Researcher: A leucine stands out from a helix, with an arginine as its neighbour and glutamates a turn away on either side. It marks the middle of the site on our target, a bacterial ABM domain-containing protein, and the binder is a nanobody.

The target sequence is: MTACFAVIFTSTRTEGDNGYAEAAERMDLLVREQPGFLGVESVRGADGVGITVSYWQSEAAILAWRQHPEHRLIQERGRLQWYSAFHTRVCKVEREYRFSL

The starting nanobody is: EVQLLESGGGLVQPGGSLRLSCAASGFSSGNDIDSWVRQAPGKGPEWVSGIIISGGPSYYARSVKGRFTISRDNSKNTLYLQMNSLRAEDTAVYYCARSVLDYDGLTEETVKYYRGQGTLVTVSS

Predicted structure:
């Protein structure tokens, strides 16, 4: 994989689902359709702290996704209901190493 | 400076309808997001619906989908919520909120959130 950029989203969930699971599933389907999307990895711990890393071909692709109307509405809902804190980092991938087995 | 002012709340019987308005002033143009949030006594806030000011899709919480409609009149900078088939569980203070994306966009400090003082909707026989 020759990923150029990674976006790291770290968040802390508020209590209760409140429609989060359904929205997250919708966003997962939608992001895979975005130009320049390369992949995503996501985990969330029992304490509600989650980390999602998405991979992109370009900063322009990241910006287009950030500005996507459906994604922006979901981000607003997150600020109002789902998260007590979050931050986002945009990173350039300078080196990559893989191992399997 | 910036202001969001809700109106249109009141007492209504179950099955009835109300239309809420939110007049906005003092905001710069941009790709802002408008939303309705409600809070019943003793409960946490519940997101109801949202819309992009420049146009685009509207989204609704499952509890109100099919009954409520969000819309905007951009010439009047006014947000609306048409509420039909009202139920007792819709009783709450309804707030409009606007999310303004800051120019540098790098931290929580870069997104400014504004919320009005709310309008009470009571659904009761």
């Amino acid at each position: 994989m020759t990923a150029c950029f990674a976006v790291i989203f770290t968040s802390t969930r508020t209590e209760g689902d409140n429609g989060y699971a359904e929205a997250a599933e919708r966003m997962d389907l939608l992001v895979r359709e975005q130009p320049g999307f390369l992949g995503v990895e996501s985990v969330r711990g029992a304490d509600g702290v989650g980390i999602t890393v998405s991979y992109w071909q370009s900063e322009a692709a990241i910006l287009a996704w950030r500005q996507h109307p459906e994604h922006r509405l979901i981000q607003e809902r997150g600020r109002l209901q789902w998260y007590s804190a979050f931050h986002t980092r945009v990173c350039k991938v300078e080196r990559e190493y893989r191992f399997s087995l | 400076e910036v202001q969001l002012l809700e109106s249109g709340g009141g007492l209504v019987q179950p099955g009835g309808s109300l239309r809420l308005s939110c007049a906005a002033s003092g905001f710069s143009s941009g790709n802002d997001i408008d939303s309705w949030v409600r809070q019943a006594p003793g409960k946490g806030p519940e997101w109801v619906s949202g819309i992009i000011i420049s146009g685009g899709p509207s989204y609704y919480a499952r509890s109100v989908k099919g009954r409520f409609t969000i819309s905007r009149d951009n010439s009047k900078n006014t947000l609306y919520l048409q509420m039909n088939s009202l139920r007792a569980e819709d009783t709450a203070v309804y707030y409009c909120a606007r999310s303004v994306l800051d120019y540098d966009g790098l931290t929580e400090e870069t997104v400014k959130y504004y919320r009005g003082q709310g309008t009470l909707v009571t659904v009761s026989s």

How do the two meet?

Modeller: Every structure and outcome here is a computed prediction, and none comes from an experiment. Numbering runs sequentially along each chain, with no antibody scheme. That leucine is the target's Leu73, and the binder's Ile33, Ile52 and Tyr59 gather around it. Further along, the binder's framework residues Val37 and Trp47 lie against the target, while CDR3 reaches target Arg66, Glu76 and Arg79. Each variant is made from, and compared with, the best design so far, which we call the template.

Researcher: What does I33Y, in CDR1, do?

Modeller: It is predicted to impair binding, so the template stays. The binder's Ile33 nestles among target Arg72, Leu73 and Glu76. With tyrosine, the nanobody cannot be placed reliably, so there are no new contacts to read. The ring may be too large for that space.

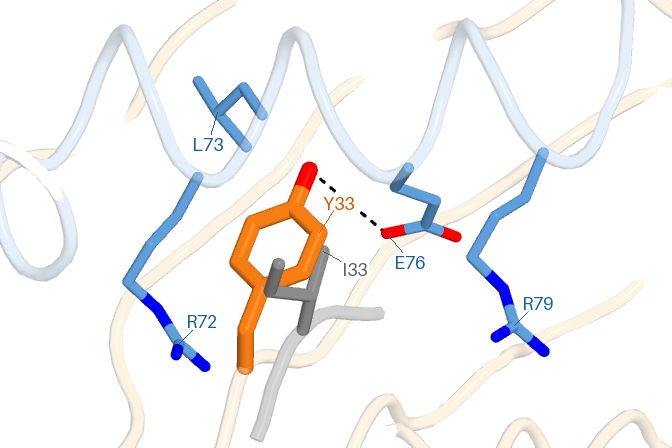
The I33Y change beside target Arg72, Leu73, Glu76 and Arg79, with the old side chain gray, the new one orange and target residues blue. Here and below, any dashes link polar atoms that lie close in one sampled model; the text goes by what most predictions agree on, which may be fewer bonds.

Researcher: And D32E, one position earlier?

Modeller: The predicted effect is neutral, and the change is not kept. The binder's Asp32 only grazes target Arg72, and glutamate, despite its longer reach, finds no lasting partner.

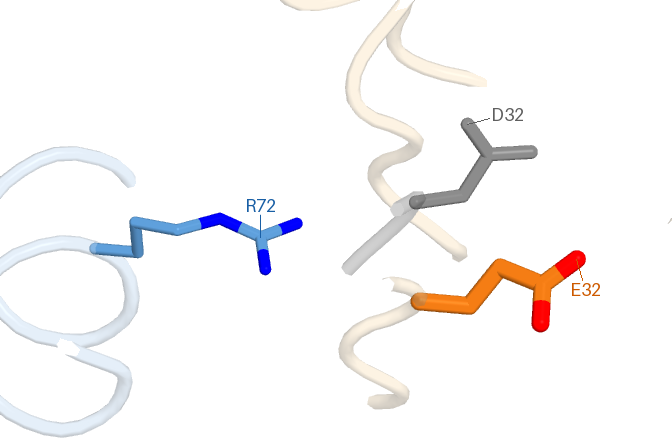
The D32E change near target Arg72.

Researcher: How does G105V, in CDR3, fare?

Modeller: It is about level with the template by the score, so glycine stays. The backbone of binder Gly105 hydrogen-bonds to target Arg66. The valine variant's placement is uncertain, so contacts cannot explain the tie.

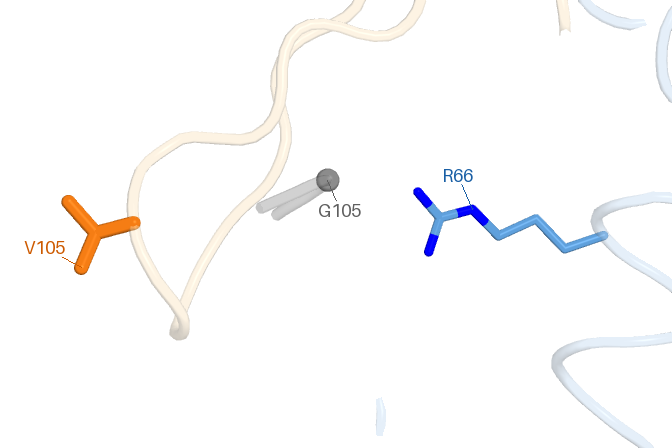
The G105V change by target Arg66, with the variant laid onto the earlier design's pose.

Researcher: What about I52D, in CDR2?

Modeller: That variant is predicted to bind worse and is dropped. The binder's Ile52 covers target Pro69 and Leu73, both nonpolar, and with aspartate no dependable arrangement emerges. A carboxylate there would probably give up its water without gaining a polar partner.

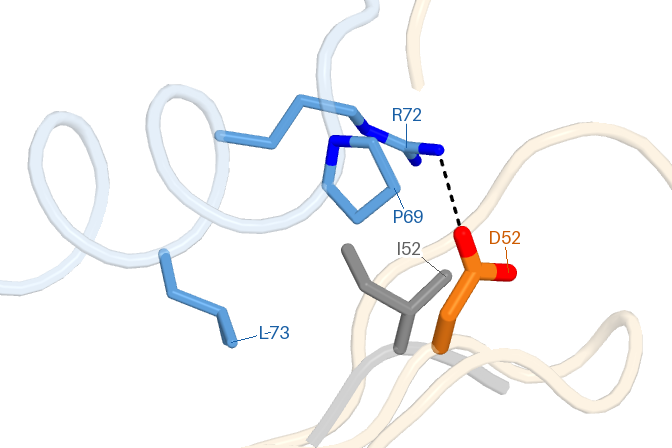
The I52D change with target Pro69, Arg72 and Leu73.

Researcher: S35K puts a lysine at the end of CDR1. What follows?

Modeller: The predicted effect is negative, and serine remains. The binder's Ser35 sits just within reach of target Glu76 and Leu80. One might expect lysine to pair with the glutamate, but the complex becomes uncertain. Perhaps there is too little room for so long a side chain.

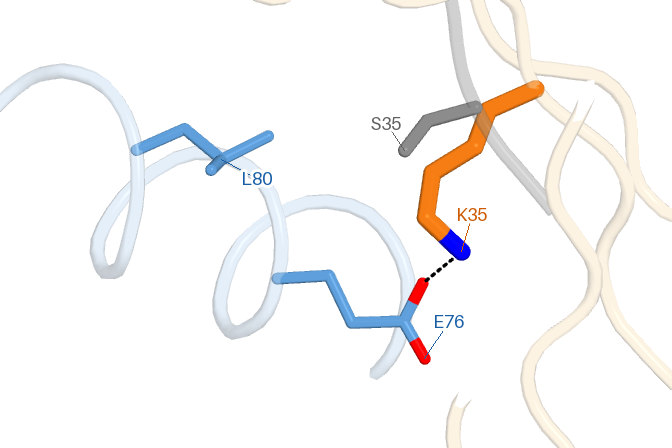
The S35K change near target Glu76 and Leu80.

Researcher: What happens with P57Y, in CDR2?

Modeller: It is predicted to improve binding greatly, and this variant becomes the template. The binder's Pro57 only brushes target Leu73. Tyrosine lies across target Pro69, Glu70 and Leu73 and hydrogen-bonds to Glu70, although binder Tyr59 stops resting against that glutamate. The likely gain is that a broad ring covers helix surface that proline cannot reach.

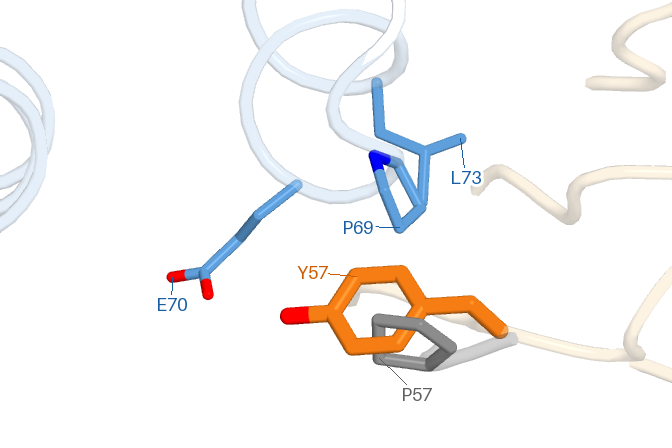
The P57Y change with target Pro69, Glu70 and Leu73.

Researcher: And L101Y, in CDR3?

Modeller: This variant is superior by the score, so Tyr101 joins Tyr57 in the template. The binder's Leu101 has no consistent contact with the target, whereas tyrosine hydrogen-bonds to target Glu76 and Arg79. A hydroxyl can both donate and accept hydrogen bonds, which plausibly suits a spot where opposite charges sit together.

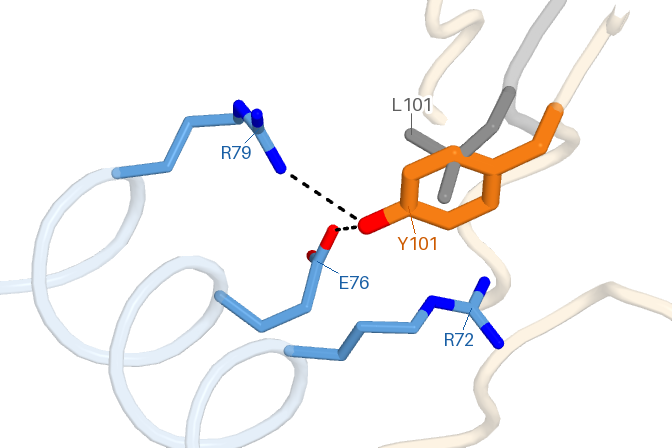
The L101Y change with target Arg72, Glu76 and Arg79.

Researcher: What does Y113I do, toward the end of CDR3?

Modeller: The variant is predicted to bind better, and it is carried forward as the template. Before the change, binder Tyr113 rests on target Leu80, no longer making its starting hydrogen bond to Arg79. Isoleucine lies against both residues. Its compact, branched shape probably fits the leucine and the hydrocarbon stretch of the arginine more snugly.

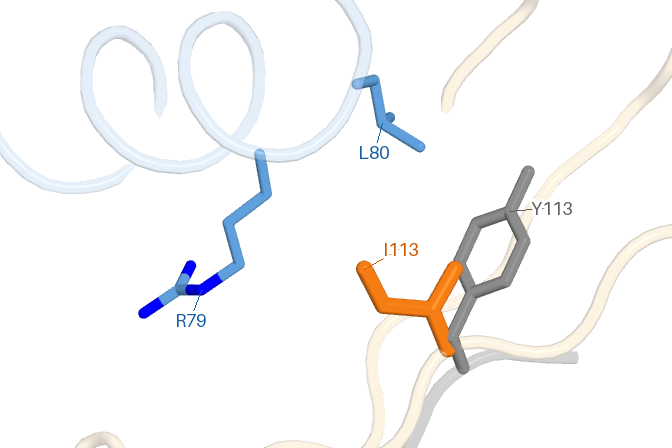
The Y113I change beside target Arg79 and Leu80.

Researcher: Back in CDR1, how does I33W compare?

Modeller: It is far inferior by the score, and isoleucine is retained. The fit of binder Ile33 against target Arg72, Leu73 and Glu76 gives way to a complex with no trustworthy arrangement. Both tyrosine and tryptophan lose here, which suggests a space too tight for large aromatic rings.

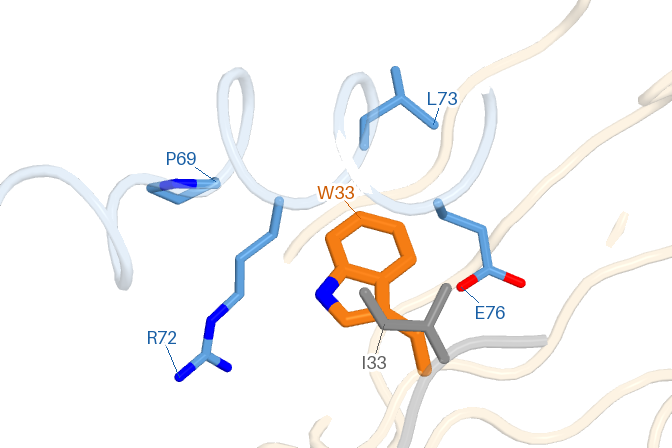
The I33W change with target Pro69, Arg72, Leu73 and Glu76.

Researcher: E108D shortens an acidic side chain in CDR3. What is the result?

Modeller: Predicted binding is essentially unchanged, and so is the template. The binder's Glu108 skims target Arg66, Gln75, Arg79, Phe86 and Thr88. Aspartate forms salt bridges with both arginines, while binder Tyr57 loses its hydrogen bond to target Glu70. These may offset each other, or the bridges may be worth little because water competes for the charges.

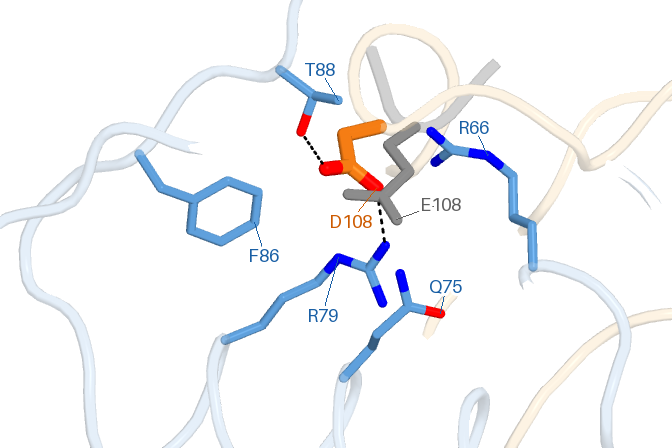
The E108D change among target Arg66, Gln75, Arg79, Phe86 and Thr88.

Researcher: And T110E, in the same loop?

Modeller: By the score it is a tie, so threonine stays. Neither side chain at binder position 110 engages the target consistently, leaving the added charge without a partner there. The hydrogen bond from binder Tyr57 to target Glu70 disappears again, at no evident cost.

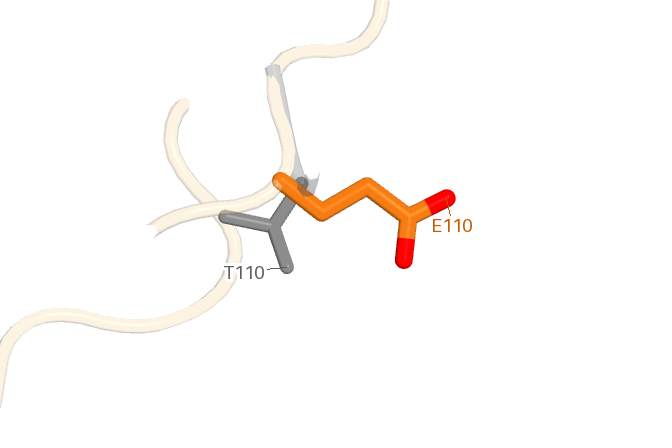
The T110E change, with no target residue close enough to be drawn.

Researcher: What about L106R, also in CDR3?

Modeller: It is predicted to bind about as well and is not adopted. The binder's Leu106 leans on target Leu63, and its backbone hydrogen-bonds to target Arg66. Arginine keeps neither contact, and the bond between binder Tyr57 and target Glu70 goes too. The contacts don't explain the tie, unless these ones contribute little.

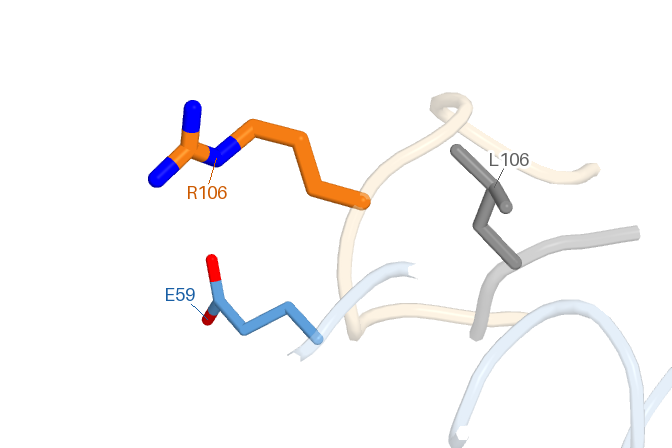
The L106R change near target Glu59, with the old binder laid onto the new pose.

Researcher: How does Y59I, in CDR2, come out?

Modeller: It neither improves nor impairs predicted binding, and the template keeps tyrosine. The binder's Tyr59 lies along target Leu73, Ile74 and Arg77 and hydrogen-bonds to the arginine. Isoleucine holds only Leu73 and Ile74, so the nonpolar contact may be the part that matters.

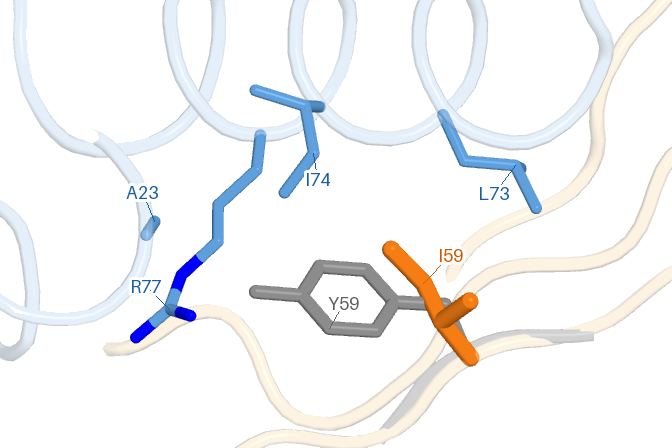
The Y59I change with target Ala23, Leu73, Ile74 and Arg77.

Researcher: Returning to CDR3, what does I113K do?

Modeller: The predicted effect is strongly negative, so isoleucine stays. The binder's Ile113 sits closely against target Arg79 and Leu80, and lysine hardly reaches either. Binder Val37 also loses target Leu80, and binder Tyr57 loses both its packing and its hydrogen bond with target Glu70. A new salt bridge from binder Glu109 to target Arg79 does not make up for this. A positive charge probably sits badly beside an arginine and a leucine, disturbing the wider interface.

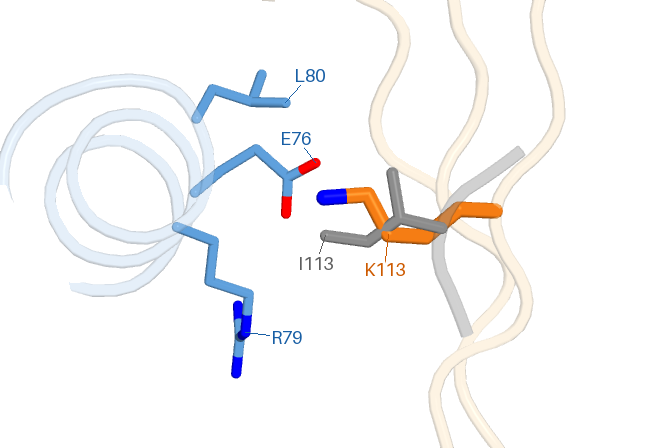
The I113K change with target Glu76, Arg79 and Leu80.

Researcher: And I52L, in CDR2?

Modeller: The two designs are comparable by the score, and the template stands. Leucine keeps the contacts of binder Ile52 with target Pro69 and Leu73 and adds Arg72, while binder Tyr57 loses its hold on target Leu73 and its hydrogen bond to Glu70. Taken with I52D, this suggests that nonpolar character counts for more here than exact branching.

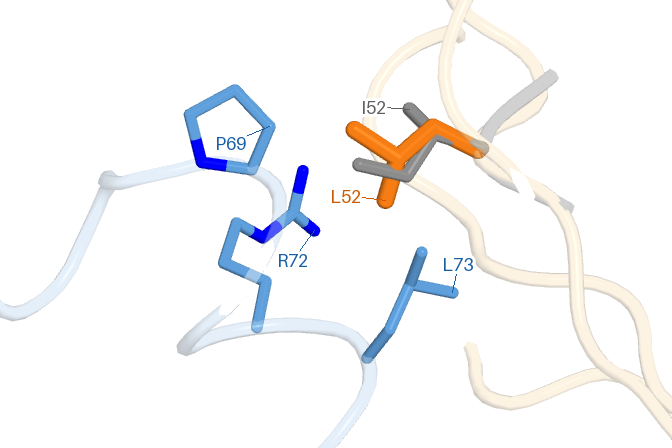
The I52L change beside target Pro69, Arg72 and Leu73.

Researcher: What comes of D102Y, in CDR3?

Modeller: There is no clear predicted effect, and the change is left out. Neither aspartate nor tyrosine at binder position 102 settles against the target. A salt bridge appears between binder Glu109 and target Arg66, without apparent benefit.

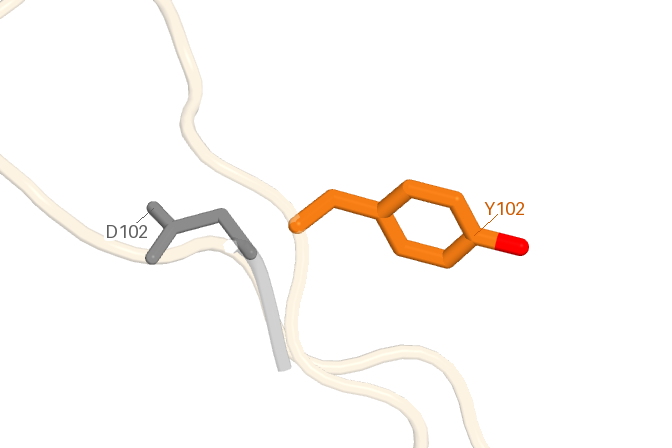
The D102Y change, with no target residue near enough to show.

Researcher: How about G105Y, further along that loop?

Modeller: The variant is predicted to bind much like the template, which keeps its glycine. In this template, binder Gly105 has only glancing contact with target Arg66. Tyrosine makes a backbone hydrogen bond to that arginine and rests on target Leu63. As with valine, the ranking holds steady, so this edge of the site seems to offer little reward.

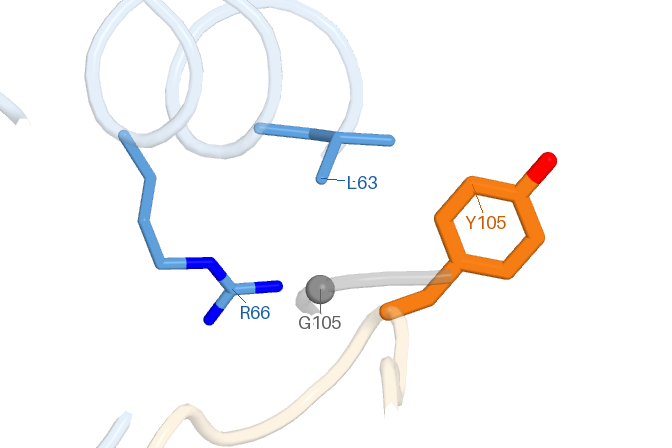
The G105Y change with target Leu63 and Arg66, the old binder laid onto the new pose.

Researcher: And L106T, next door?

Modeller: It is neither superior nor inferior by the score, so leucine remains. Threonine preserves the backbone hydrogen bond to target Arg66 but gives up target Leu63, while binder Arg62 gains packing against target Glu22. Since arginine is tolerated too, the leucine side chain at binder position 106 looks dispensable.

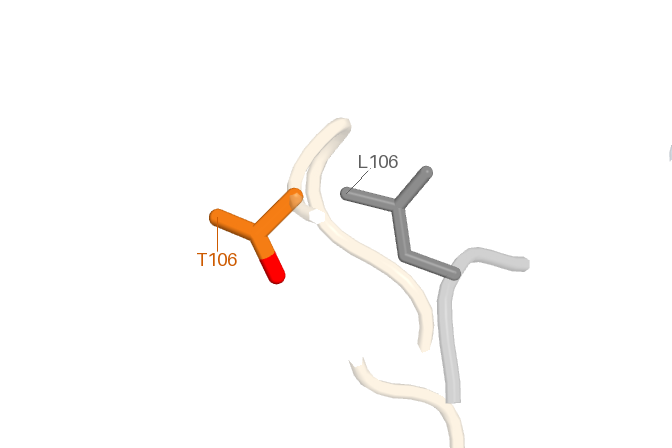
The L106T change, with the old binder laid onto the new pose and no target residue close enough to be drawn.

Researcher: What does N31D, in CDR1, do?

Modeller: Predicted binding stays about the same, and the change is not taken up. The binder's Asn31 hydrogen-bonds through its backbone to target Arg72. Aspartate keeps that bond and adds a salt bridge to the same arginine. The attraction may only just repay the cost of taking water from the two charges.

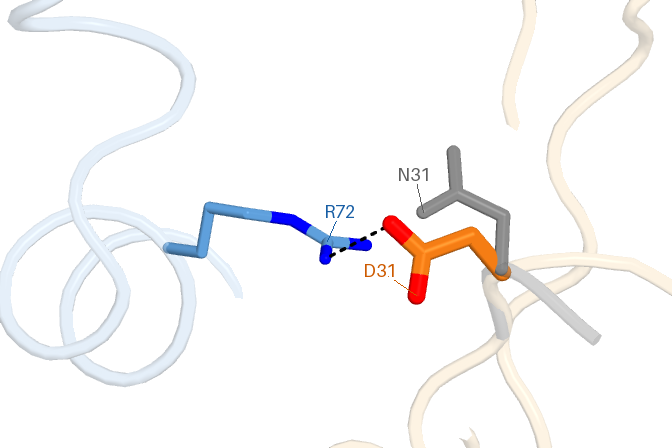
The N31D change beside target Arg72.

Researcher: Which design is best overall?

Modeller: The one carrying P57Y, L101Y and Y113I. It is predicted to bind far better than the start, and its interface is modelled with confidence.

Its sequence is: EVQLLESGGGLVQPGGSLRLSCAASGFSSGNDIDSWVRQAPGKGPEWVSGIIISGGYSYYARSVKGRFTISRDNSKNTLYLQMNSLRAEDTAVYYCARSVYDYDGLTEETVKIYRGQGTLVTVSS

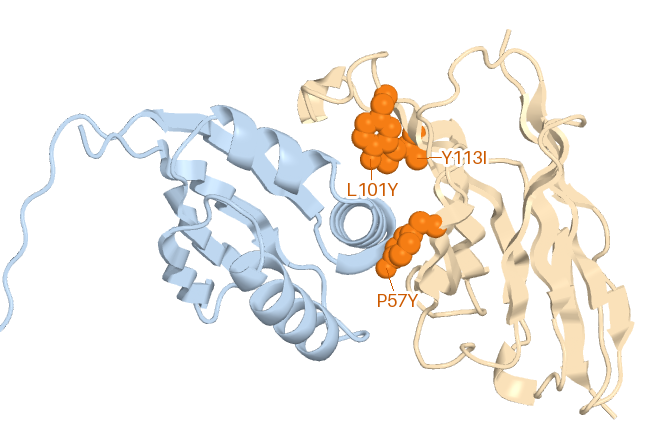
The whole final complex, with the target pale blue, the binder pale orange and the side chains changed by P57Y, L101Y and Y113I as orange spheres.

Researcher: So what does this target want from a binder?

Modeller: The predictions favor close coverage of the target's helical surface from Pro69 to Gln81. Around target Leu73, they favor medium-sized aliphatic side chains on the binder: isoleucine at 33, and isoleucine or leucine at 52. Tyrosine or isoleucine serves at 59. Tyrosine at 57 brings the largest predicted gain, probably through its ring, since several variants lose its hydrogen bond without penalty.

Further along, they favor tyrosine at binder position 101 to bond with target Glu76 and Arg79, and a compact nonpolar residue at 113 against target Arg79 and Leu80. The binder's Val37, Trp47 and Ala97 also surround that leucine, with Ser99 bonding to target Glu76 and Val111 against target Arg79, though no variant tests these.

The predictions argue against large aromatics at binder position 33, lysine at 35, and charges facing nonpolar surface, as with aspartate at 52 or lysine at 113. Extra salt bridges from binder positions 31 and 108, and the changes tried at 32, 102, 105, 106 and 110, make little predicted difference. They favor fitting the central helix over adding contacts at its margins.